# Designing a minibinder for steroid delta-isomerase

The target is a bacterial steroid delta-isomerase.

Target sequence: MPTPTDLAQRQLDAYNSHDLEAFVACYHPEVEIRDFPAGTLRFSGHAAMRERYGPMFAQGTVHAALVGRVEEGAVVMDQEHVTGVGDEPLTAVAIYEVEGELIRRVWFVRPREEPAA

Starting binder sequence: MRRKRNLSREEAIELVEELIEELREAPSEELRKVMQEVFFEVRKKIPLGREHSRRFTRLNRDLGFVSDDPEEIRELAEALIELLEAILEEYRRQ

Here is the predicted structure of the unmutated complex.
């Protein structure tokens, strides 16, 4: 039986392998992707995930390096350094909530330096 | 080892102008795909200074997380157009 940490790692490995179907399979069919701390829903479901991650994985350049990980109950928080989205590195913090053997909700911490408007 | 293509200054200007026009003409429901194409073309063909590259990278990340609200997608497209216009102005000054 996978732990929440095992599931967070599984989707990270799929992301770094650019394996779209393995990545999507880590998530609940009704998965919610939200901002933190606002809680705003950005998108949900497998179809939306494929639409957003598919082109990125097809480019074959993205890589997320795990910097730190905290697990508390069914929640895992990953700090990452992401490269290959563009020519500059990004930082990211993702918060995963697991239900059963699937990731049910994800919150991405809002980047500190957002574009205007 | 991969390298960026060597477009002439005039070719780069023409490409950036074309990409801006494509963004302006696209309906909201196609904007995500058009923006994905713009990001691919610029990253492949247009060398950027560090400040423009940072904004480009953040906008590309934001495209992955923008909601399906047409207004939010259009706001992101406008931010990309503003960046492309700044890039264009920089080329014209060189």

All structures and outcomes here come from computed predictions of the interface, not from measurements of binding.

## Around the target's 84–88 loop

Round 1. What do R43H and R61W do together? Binder Arg43 touches target Thr61, Gly84 and Gly86 and forms a salt bridge with Asp87, while binder Arg61 rests against target Leu90.

Result: Predicted binding is stronger, and this design becomes the incumbent, the running best. His43 touches Gly86 and hydrogen-bonds to Asp87, while Trp61 spreads over target Val82, Val85, Leu90, Ala92 and Pro111. A large aromatic ring plausibly suits that nonpolar patch, though neither substitution is tested alone.

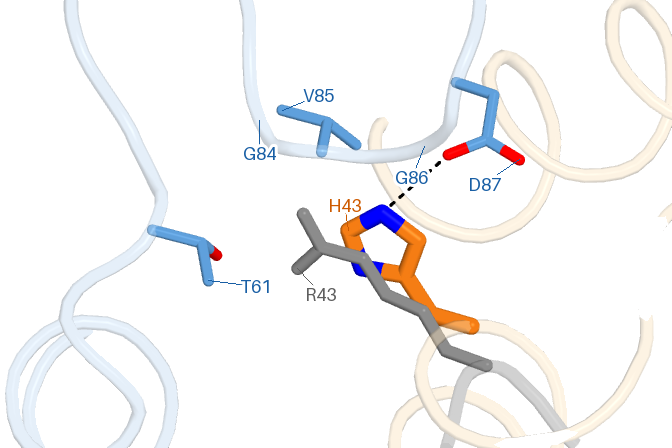
R43H beside target Thr61 and residues Gly84 to Asp87, with the old side chain gray, the new one orange and the target's residues blue. Throughout, dashed lines are the polar contacts of just the one model drawn; a bond that most other predictions lack is treated as absent in the text.

Round 2. How does the binder respond to R5I and R54Q? Its Arg5, in the N-terminal loop, has no steady partner, and its Arg54, in helix 3, lies against target Glu88.

Result: The pair comes out behind in the prediction. Ile5 finds no partner and Gln54 still touches Glu88, but binder Gln36 loses a hydrogen bond to the backbone of target Glu51. These contacts do not show which substitution is responsible.

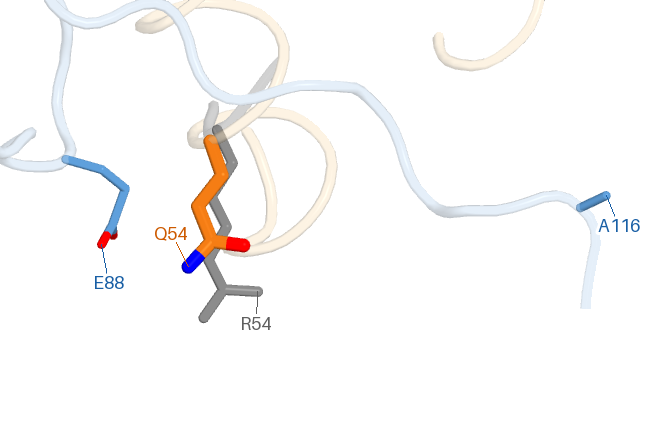
R54Q with target Glu88 and Ala116.

## Near target Arg42 and Arg52

Round 3. What follows from R3Y with S67A? Binder Arg3 forms a salt bridge with target Asp87, and Ser67, in the loop after helix 3, sits against target Arg42.

Result: The variant underperforms badly in silico and is dropped. The prediction cannot place it on the target with confidence, so no new contacts can be read and the cause stays open.

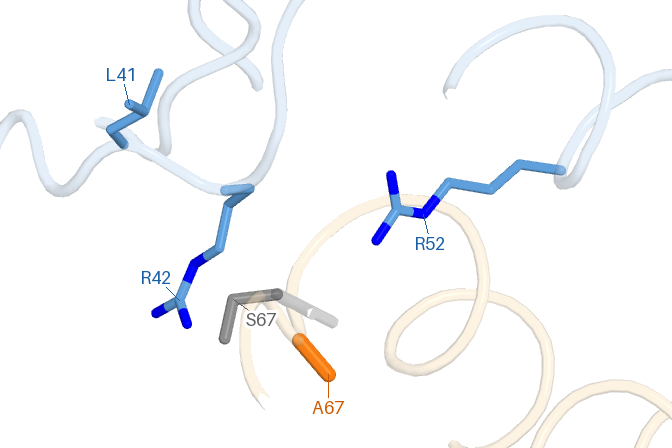
S67A near target Leu41, Arg42 and Arg52, with the variant laid onto the earlier design's pose.

Round 4. What about S67G with E72K? Binder Ser67 touches target Arg42, which also forms a salt bridge with Glu72 in the binder's helix 4.

Result: The modelled interaction gets much weaker. Gly67 makes backbone hydrogen bonds with target Arg42 and Arg52, but Lys72 has no steady partner and binder Gly64 loses its bond to Arg52. A more flexible loop and a positive charge near Arg42 could both contribute.

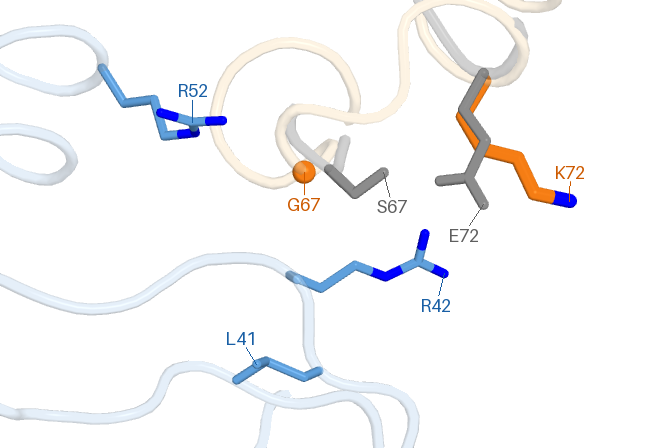
S67G and E72K with target Leu41, Arg42 and Arg52.

Round 5. What happens with G64I alone? Gly64, at the end of the binder's helix 3, contacts the target through a backbone hydrogen bond to Arg52.

Result: Predicted binding is much stronger, making this the new incumbent. Ile64 keeps the hydrogen bond and nestles against target Tyr53 and Met56. It probably fills a hydrophobic space that glycine, having no side chain, leaves empty.

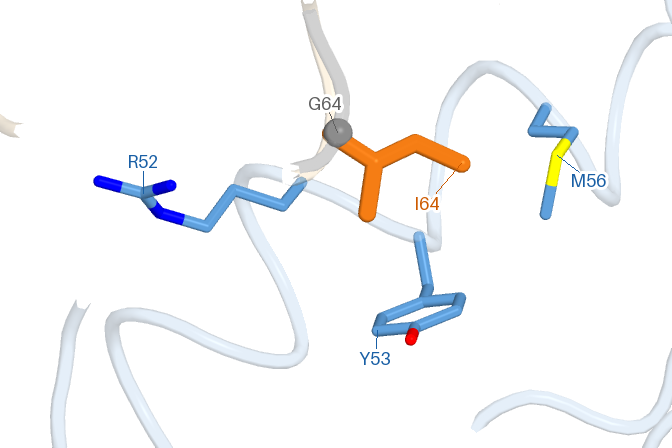
G64I with target Arg52, Tyr53 and Met56.

## The binder's N-terminus and helical face

Round 6. Does R2F make a difference? Binder Arg2, in the N-terminal loop, only grazes target Gln59 and Thr61.

Result: Predicted binding is about the same, so the incumbent stays. Phe2 makes no steady contact, suggesting that this position lies outside the working interface.

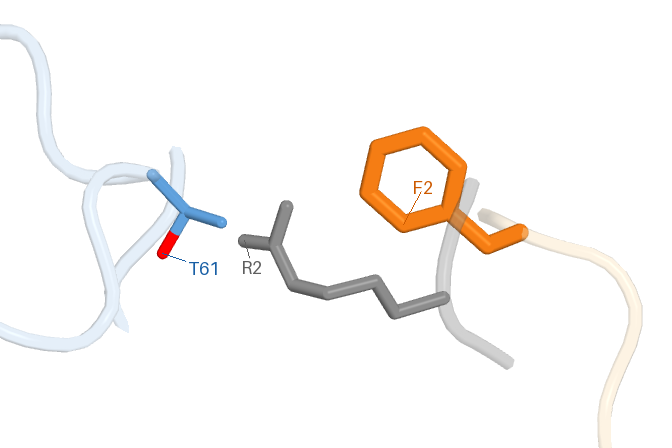
R2F near target Thr61, with the old binder laid onto the new pose.

Round 7. How do F56Q and F65V fare? In the binder's helix 3, Phe56 covers target Gly86, and Phe65 meets target Ile33 and Phe108.

Result: This design falls far behind in the prediction. Gln56 only brushes Gly86 and Asp87, while Val65 keeps Phe108 but misses Ile33. Removing both rings probably costs buried nonpolar surface, though their shares cannot be separated.

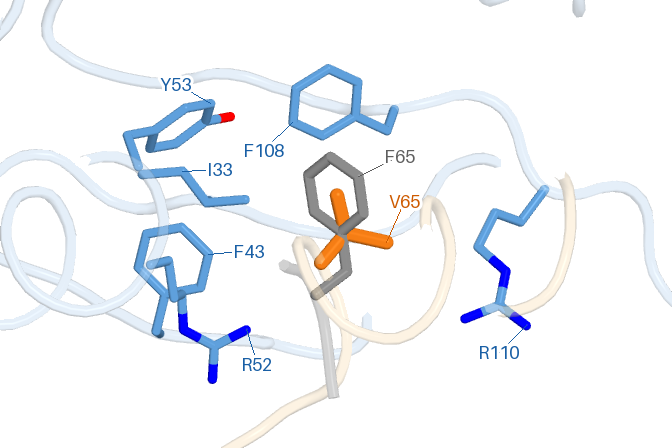
F65V with target Ile33, Phe108 and neighbouring residues.

Round 8. What comes of F40A with S67P? Phe40, in the binder's helix 2, leans on target Gln59, while binder Ser67 now only skims target Arg42 and Arg52.

Result: The pair outperforms the incumbent in silico and replaces it. Ala40 hardly reaches Gln59, but Pro67 and binder Phe65 both settle against Arg42, even as that residue's salt bridge with binder Glu72 disappears. Proline may steady the loop, although the gain belongs to the pair.

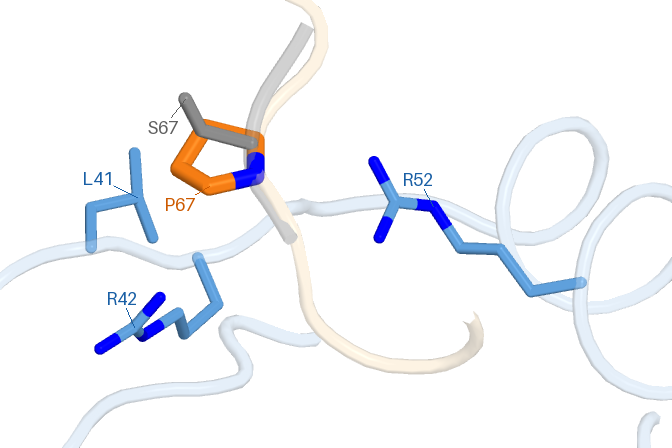
S67P with target Leu41, Arg42 and Arg52.

## Polar contacts around the rim

Round 9. What is the effect of R50G and D62N? In the binder's helix 3, Arg50 forms a salt bridge with target Glu88, and Asp62 forms one with target Arg110.

Result: The modelled interaction hardly changes, and the incumbent is kept. Gly50 loses contact, but binder Ser53 and Thr57 pick up contacts with Glu88, and Asn62 hydrogen-bonds to Arg110. Neutral partners seem able to stand in for these salt bridges.

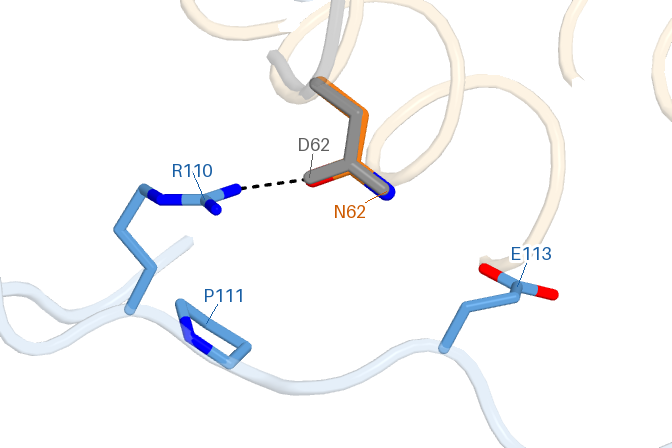
D62N with target Arg110, Pro111 and Glu113.

Round 10. Does R3K matter? In the current incumbent, binder Arg3 has no steady contact with the target.

Result: The prediction puts the two designs about level, and the substitution is not kept. Lys3 preserves the charge and is equally unattached, which fits the outcome.

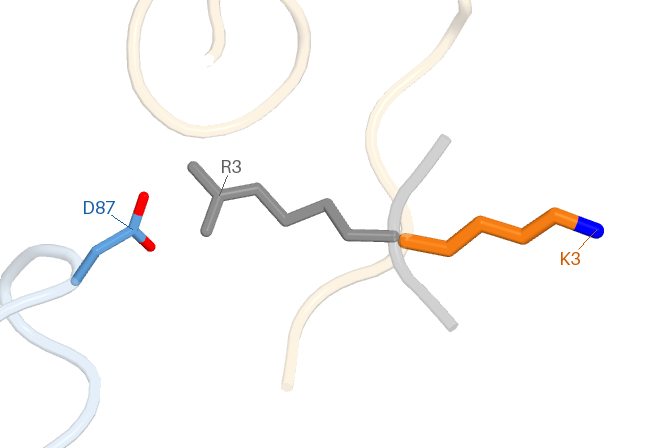
R3K with target Asp87.

Round 11. What does Q36R do? Gln36, in the binder's helix 2, hydrogen-bonds to the backbone of target Glu51 and touches Pro55.

Result: Predicted binding is far weaker. Arg36 still touches Pro55, but the hydrogen bond is gone, and binder Arg32 no longer rests against target Glu51 and Arg52. A longer, positive side chain may fit poorly so near these other arginines.

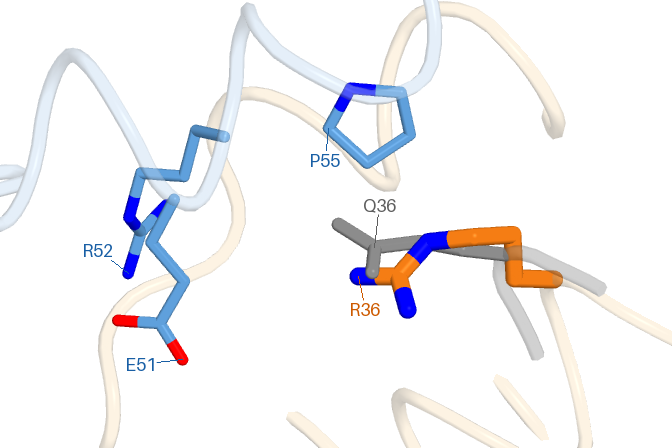
Q36R with target Glu51, Arg52 and Pro55.

## Along helix 3 and its neighbours

Round 12. How does the interface take A40L with I64W? Binder Ala40 scarcely meets target Gln59, while binder Ile64 sits against target Tyr53 and Met56 and bonds to Arg52 through its backbone.

Result: The modelled interaction gets far weaker. Leu40 reaches Gln59, and Trp64 adds target Phe43, Arg52 and Phe108 to its packing partners. However, binder Trp61 loses target Val82 and Val85, and binder Phe56 loses Gly86. The bulky ring may lever helix 3 away, although Leu40 could share the blame.

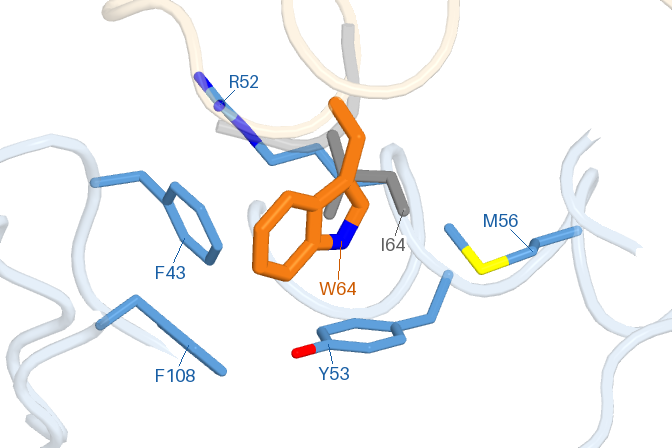
I64W with target Phe43, Arg52, Tyr53, Met56 and Phe108.

Round 13. What happens when R54E reverses a charge? Binder Arg54 lies against target Glu88.

Result: Predicted binding is essentially unchanged, and the incumbent remains. Glu54 still touches Glu88 despite their like charges, and binder Thr57 gains contact with it too. Charge attraction at position 54 therefore seems to matter little.

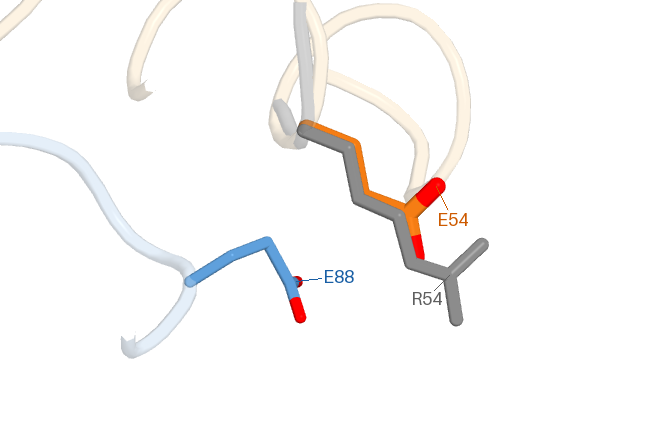
R54E with target Glu88.

Round 14. Where do R50K and F65V lead? Binder Arg50 has a salt bridge with target Glu88, and binder Phe65 touches target Ile33, Arg42 and Phe108.

Result: The variant underperforms by a wide margin in silico. Lys50 touches Glu88 without the salt bridge, and Val65 retains only Phe108. Since round 9 tolerates losing Arg50, and round 7 also suffers with F65V, the missing ring is the likelier cause.

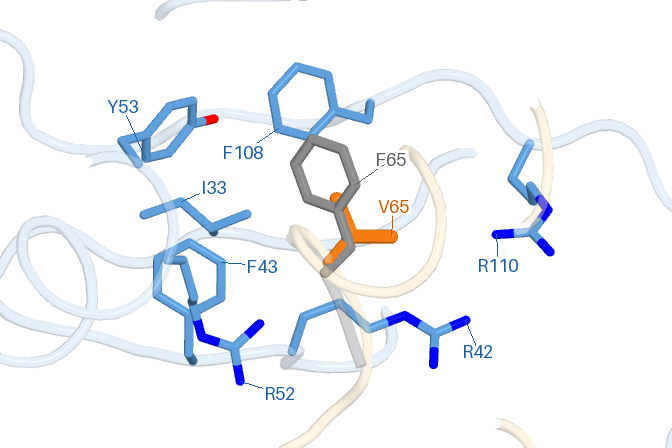
F65V with target Ile33, Arg42, Phe108 and nearby residues.

Round 15. What do E51D and I64V change? The binder's Glu51 has no steady partner, while its Ile64 touches target Tyr53 and Met56 and makes a backbone hydrogen bond to Arg52.

Result: The pair comes out roughly even in the prediction and is not carried forward. Asp51 stays free, and Val64 keeps all of isoleucine's partners. A slightly smaller branched side chain appears to fill this space adequately.

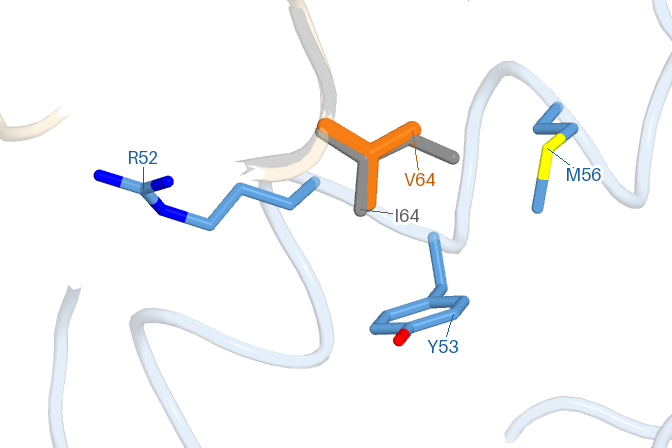
I64V with target Arg52, Tyr53 and Met56.

Round 16. How does R54I compare with the incumbent? Here, too, the residue replaced is binder Arg54, which rests on target Glu88.

Result: Predicted binding is weaker. Ile54 still touches Glu88, but binder His43 loses its hydrogen bond to target Asp87, and binder Trp61 loses target Ala92. Because glutamate is tolerated here, lost positive charge is an unlikely explanation. A branched, nonpolar side chain may simply suit this polar edge poorly.

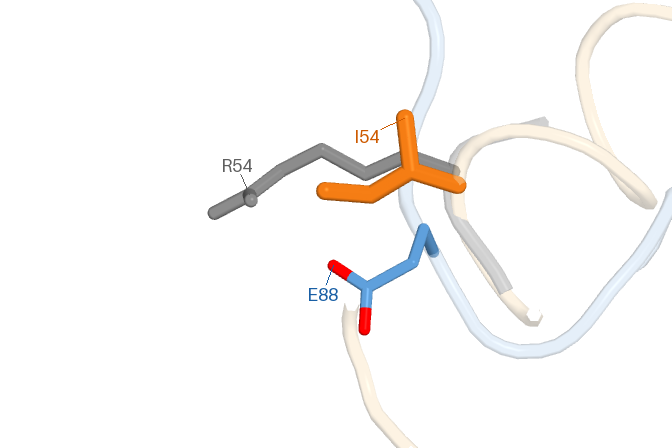
R54I with target Glu88.

Round 17. What results from F65I with E72L? Binder Phe65 contacts target Ile33, Arg42 and Phe108, while binder Glu72 only just reaches Arg42.

Result: The design comes out behind in the prediction. Leu72 has no steady partner, and Ile65 touches Phe108 and Arg110 but leaves Ile33 and Arg42. Binder Trp61 also shifts toward Phe108, away from target Val82, Val85 and Ala92. As with valine, hydrophobicity without the ring's reach seems insufficient, though E72L may contribute.

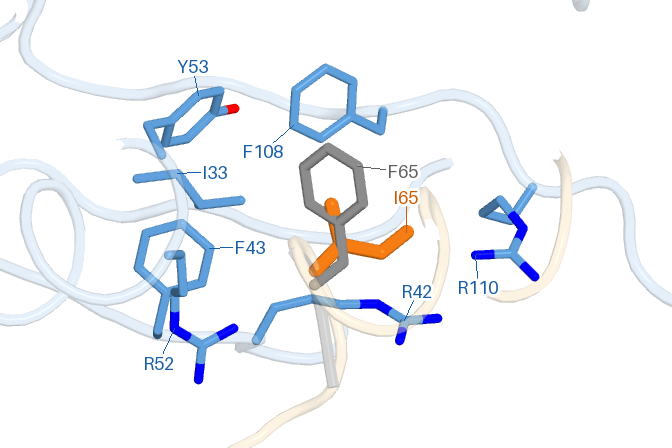
F65I with target Ile33, Arg42, Phe108, Arg110 and their neighbours.

Round 18. What about A40F with P67R? Binder Ala40 makes only glancing contact with target Gln59, and binder Pro67 sits against target Arg42.

Result: The modelled interaction is about as strong as before, so the incumbent holds. Phe40 regains Gln59, and Arg67 lies along target Thr40, Leu41 and Arg42, where added contact may offset the like charges. Neither alanine nor proline appears uniquely required.

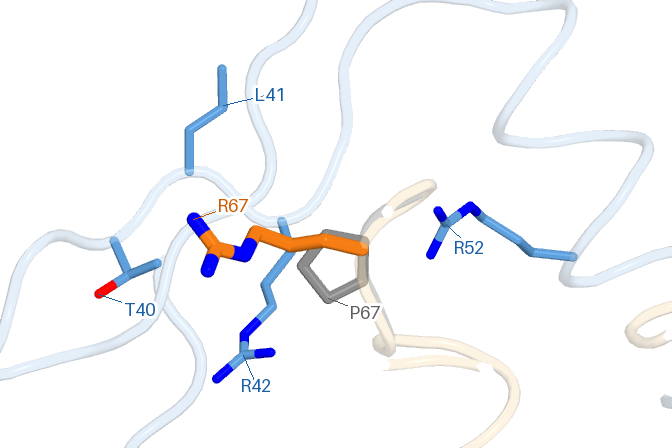
P67R with target Thr40, Leu41, Arg42 and Arg52.

Round 19. What does N60I do? Binder Asn60, in helix 3, touches target Val85 and hydrogen-bonds to its backbone.

Result: Predicted binding is much weaker. The binder shifts on the target, and Ile60 meets target Pro55, Met56 and Gln59 instead. Binder His43 loses target Gly86 and Asp87, and binder Arg54 leaves Glu88. The asparagine's hydrogen bond, which an isoleucine side chain cannot make, probably helps hold the binder in register.

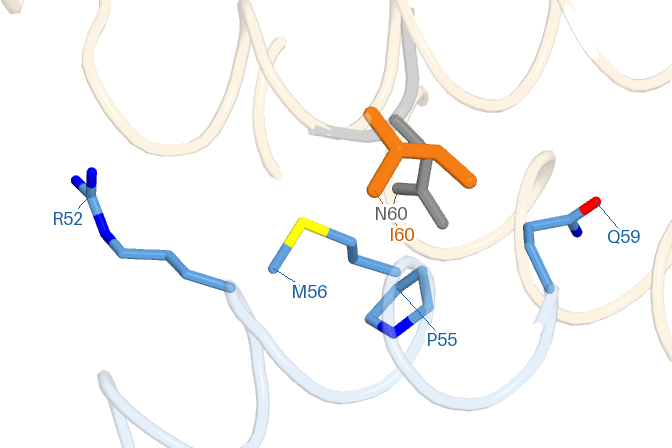
N60I with target Arg52, Pro55, Met56 and Gln59, with the old binder laid onto the new pose.

## What this target wants from a binder

The best design overall is the incumbent from round 8, carrying F40A, R43H, R61W, G64I and S67P. Its interface is modelled with confidence, and its predicted binding is much stronger than that of the starting design.

Final binder sequence: MRRKRNLSREEAIELVEELIEELREAPSEELRKVMQEVFAEVHKKIPLGREHSRRFTRLNWDLIFVPDDPEEIRELAEALIELLEAILEEYRRQ

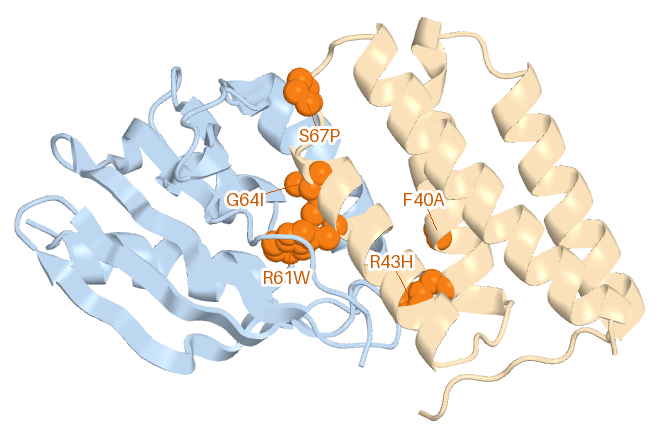
The whole final complex, with the target pale blue, the binder pale orange and the side chains that differ from the start as orange spheres.

The predictions favor a hydrophobic core on the binder's helix 3. The clearest evidence is for a medium, branched side chain at position 64, isoleucine or valine, against target Tyr53 and Met56. Paired substitutions also support tryptophan at 61, over target Val82, Val85, Leu90 and Ala92, and phenylalanine at 65, against target Ile33 and Phe108.

Around that core, they favor keeping binder Gln36 and Asn60, which hydrogen-bond to the backbone of target Glu51 and Val85 respectively. Binder His43 and Phe56 meet the target's 84–88 loop, and Pro67 rests on target Arg42, though none is tested alone. Binder positions 2, 40, 50 and 62 look more forgiving, and position 54 accepts either charge.

The predictions weigh against arginine at binder position 36 and isoleucine at 54 or 60. With less certainty, they also disfavor leaving 64 as bulky as tryptophan, shrinking 65 to an aliphatic side chain, and pairing glycine at 67 with lysine at 72.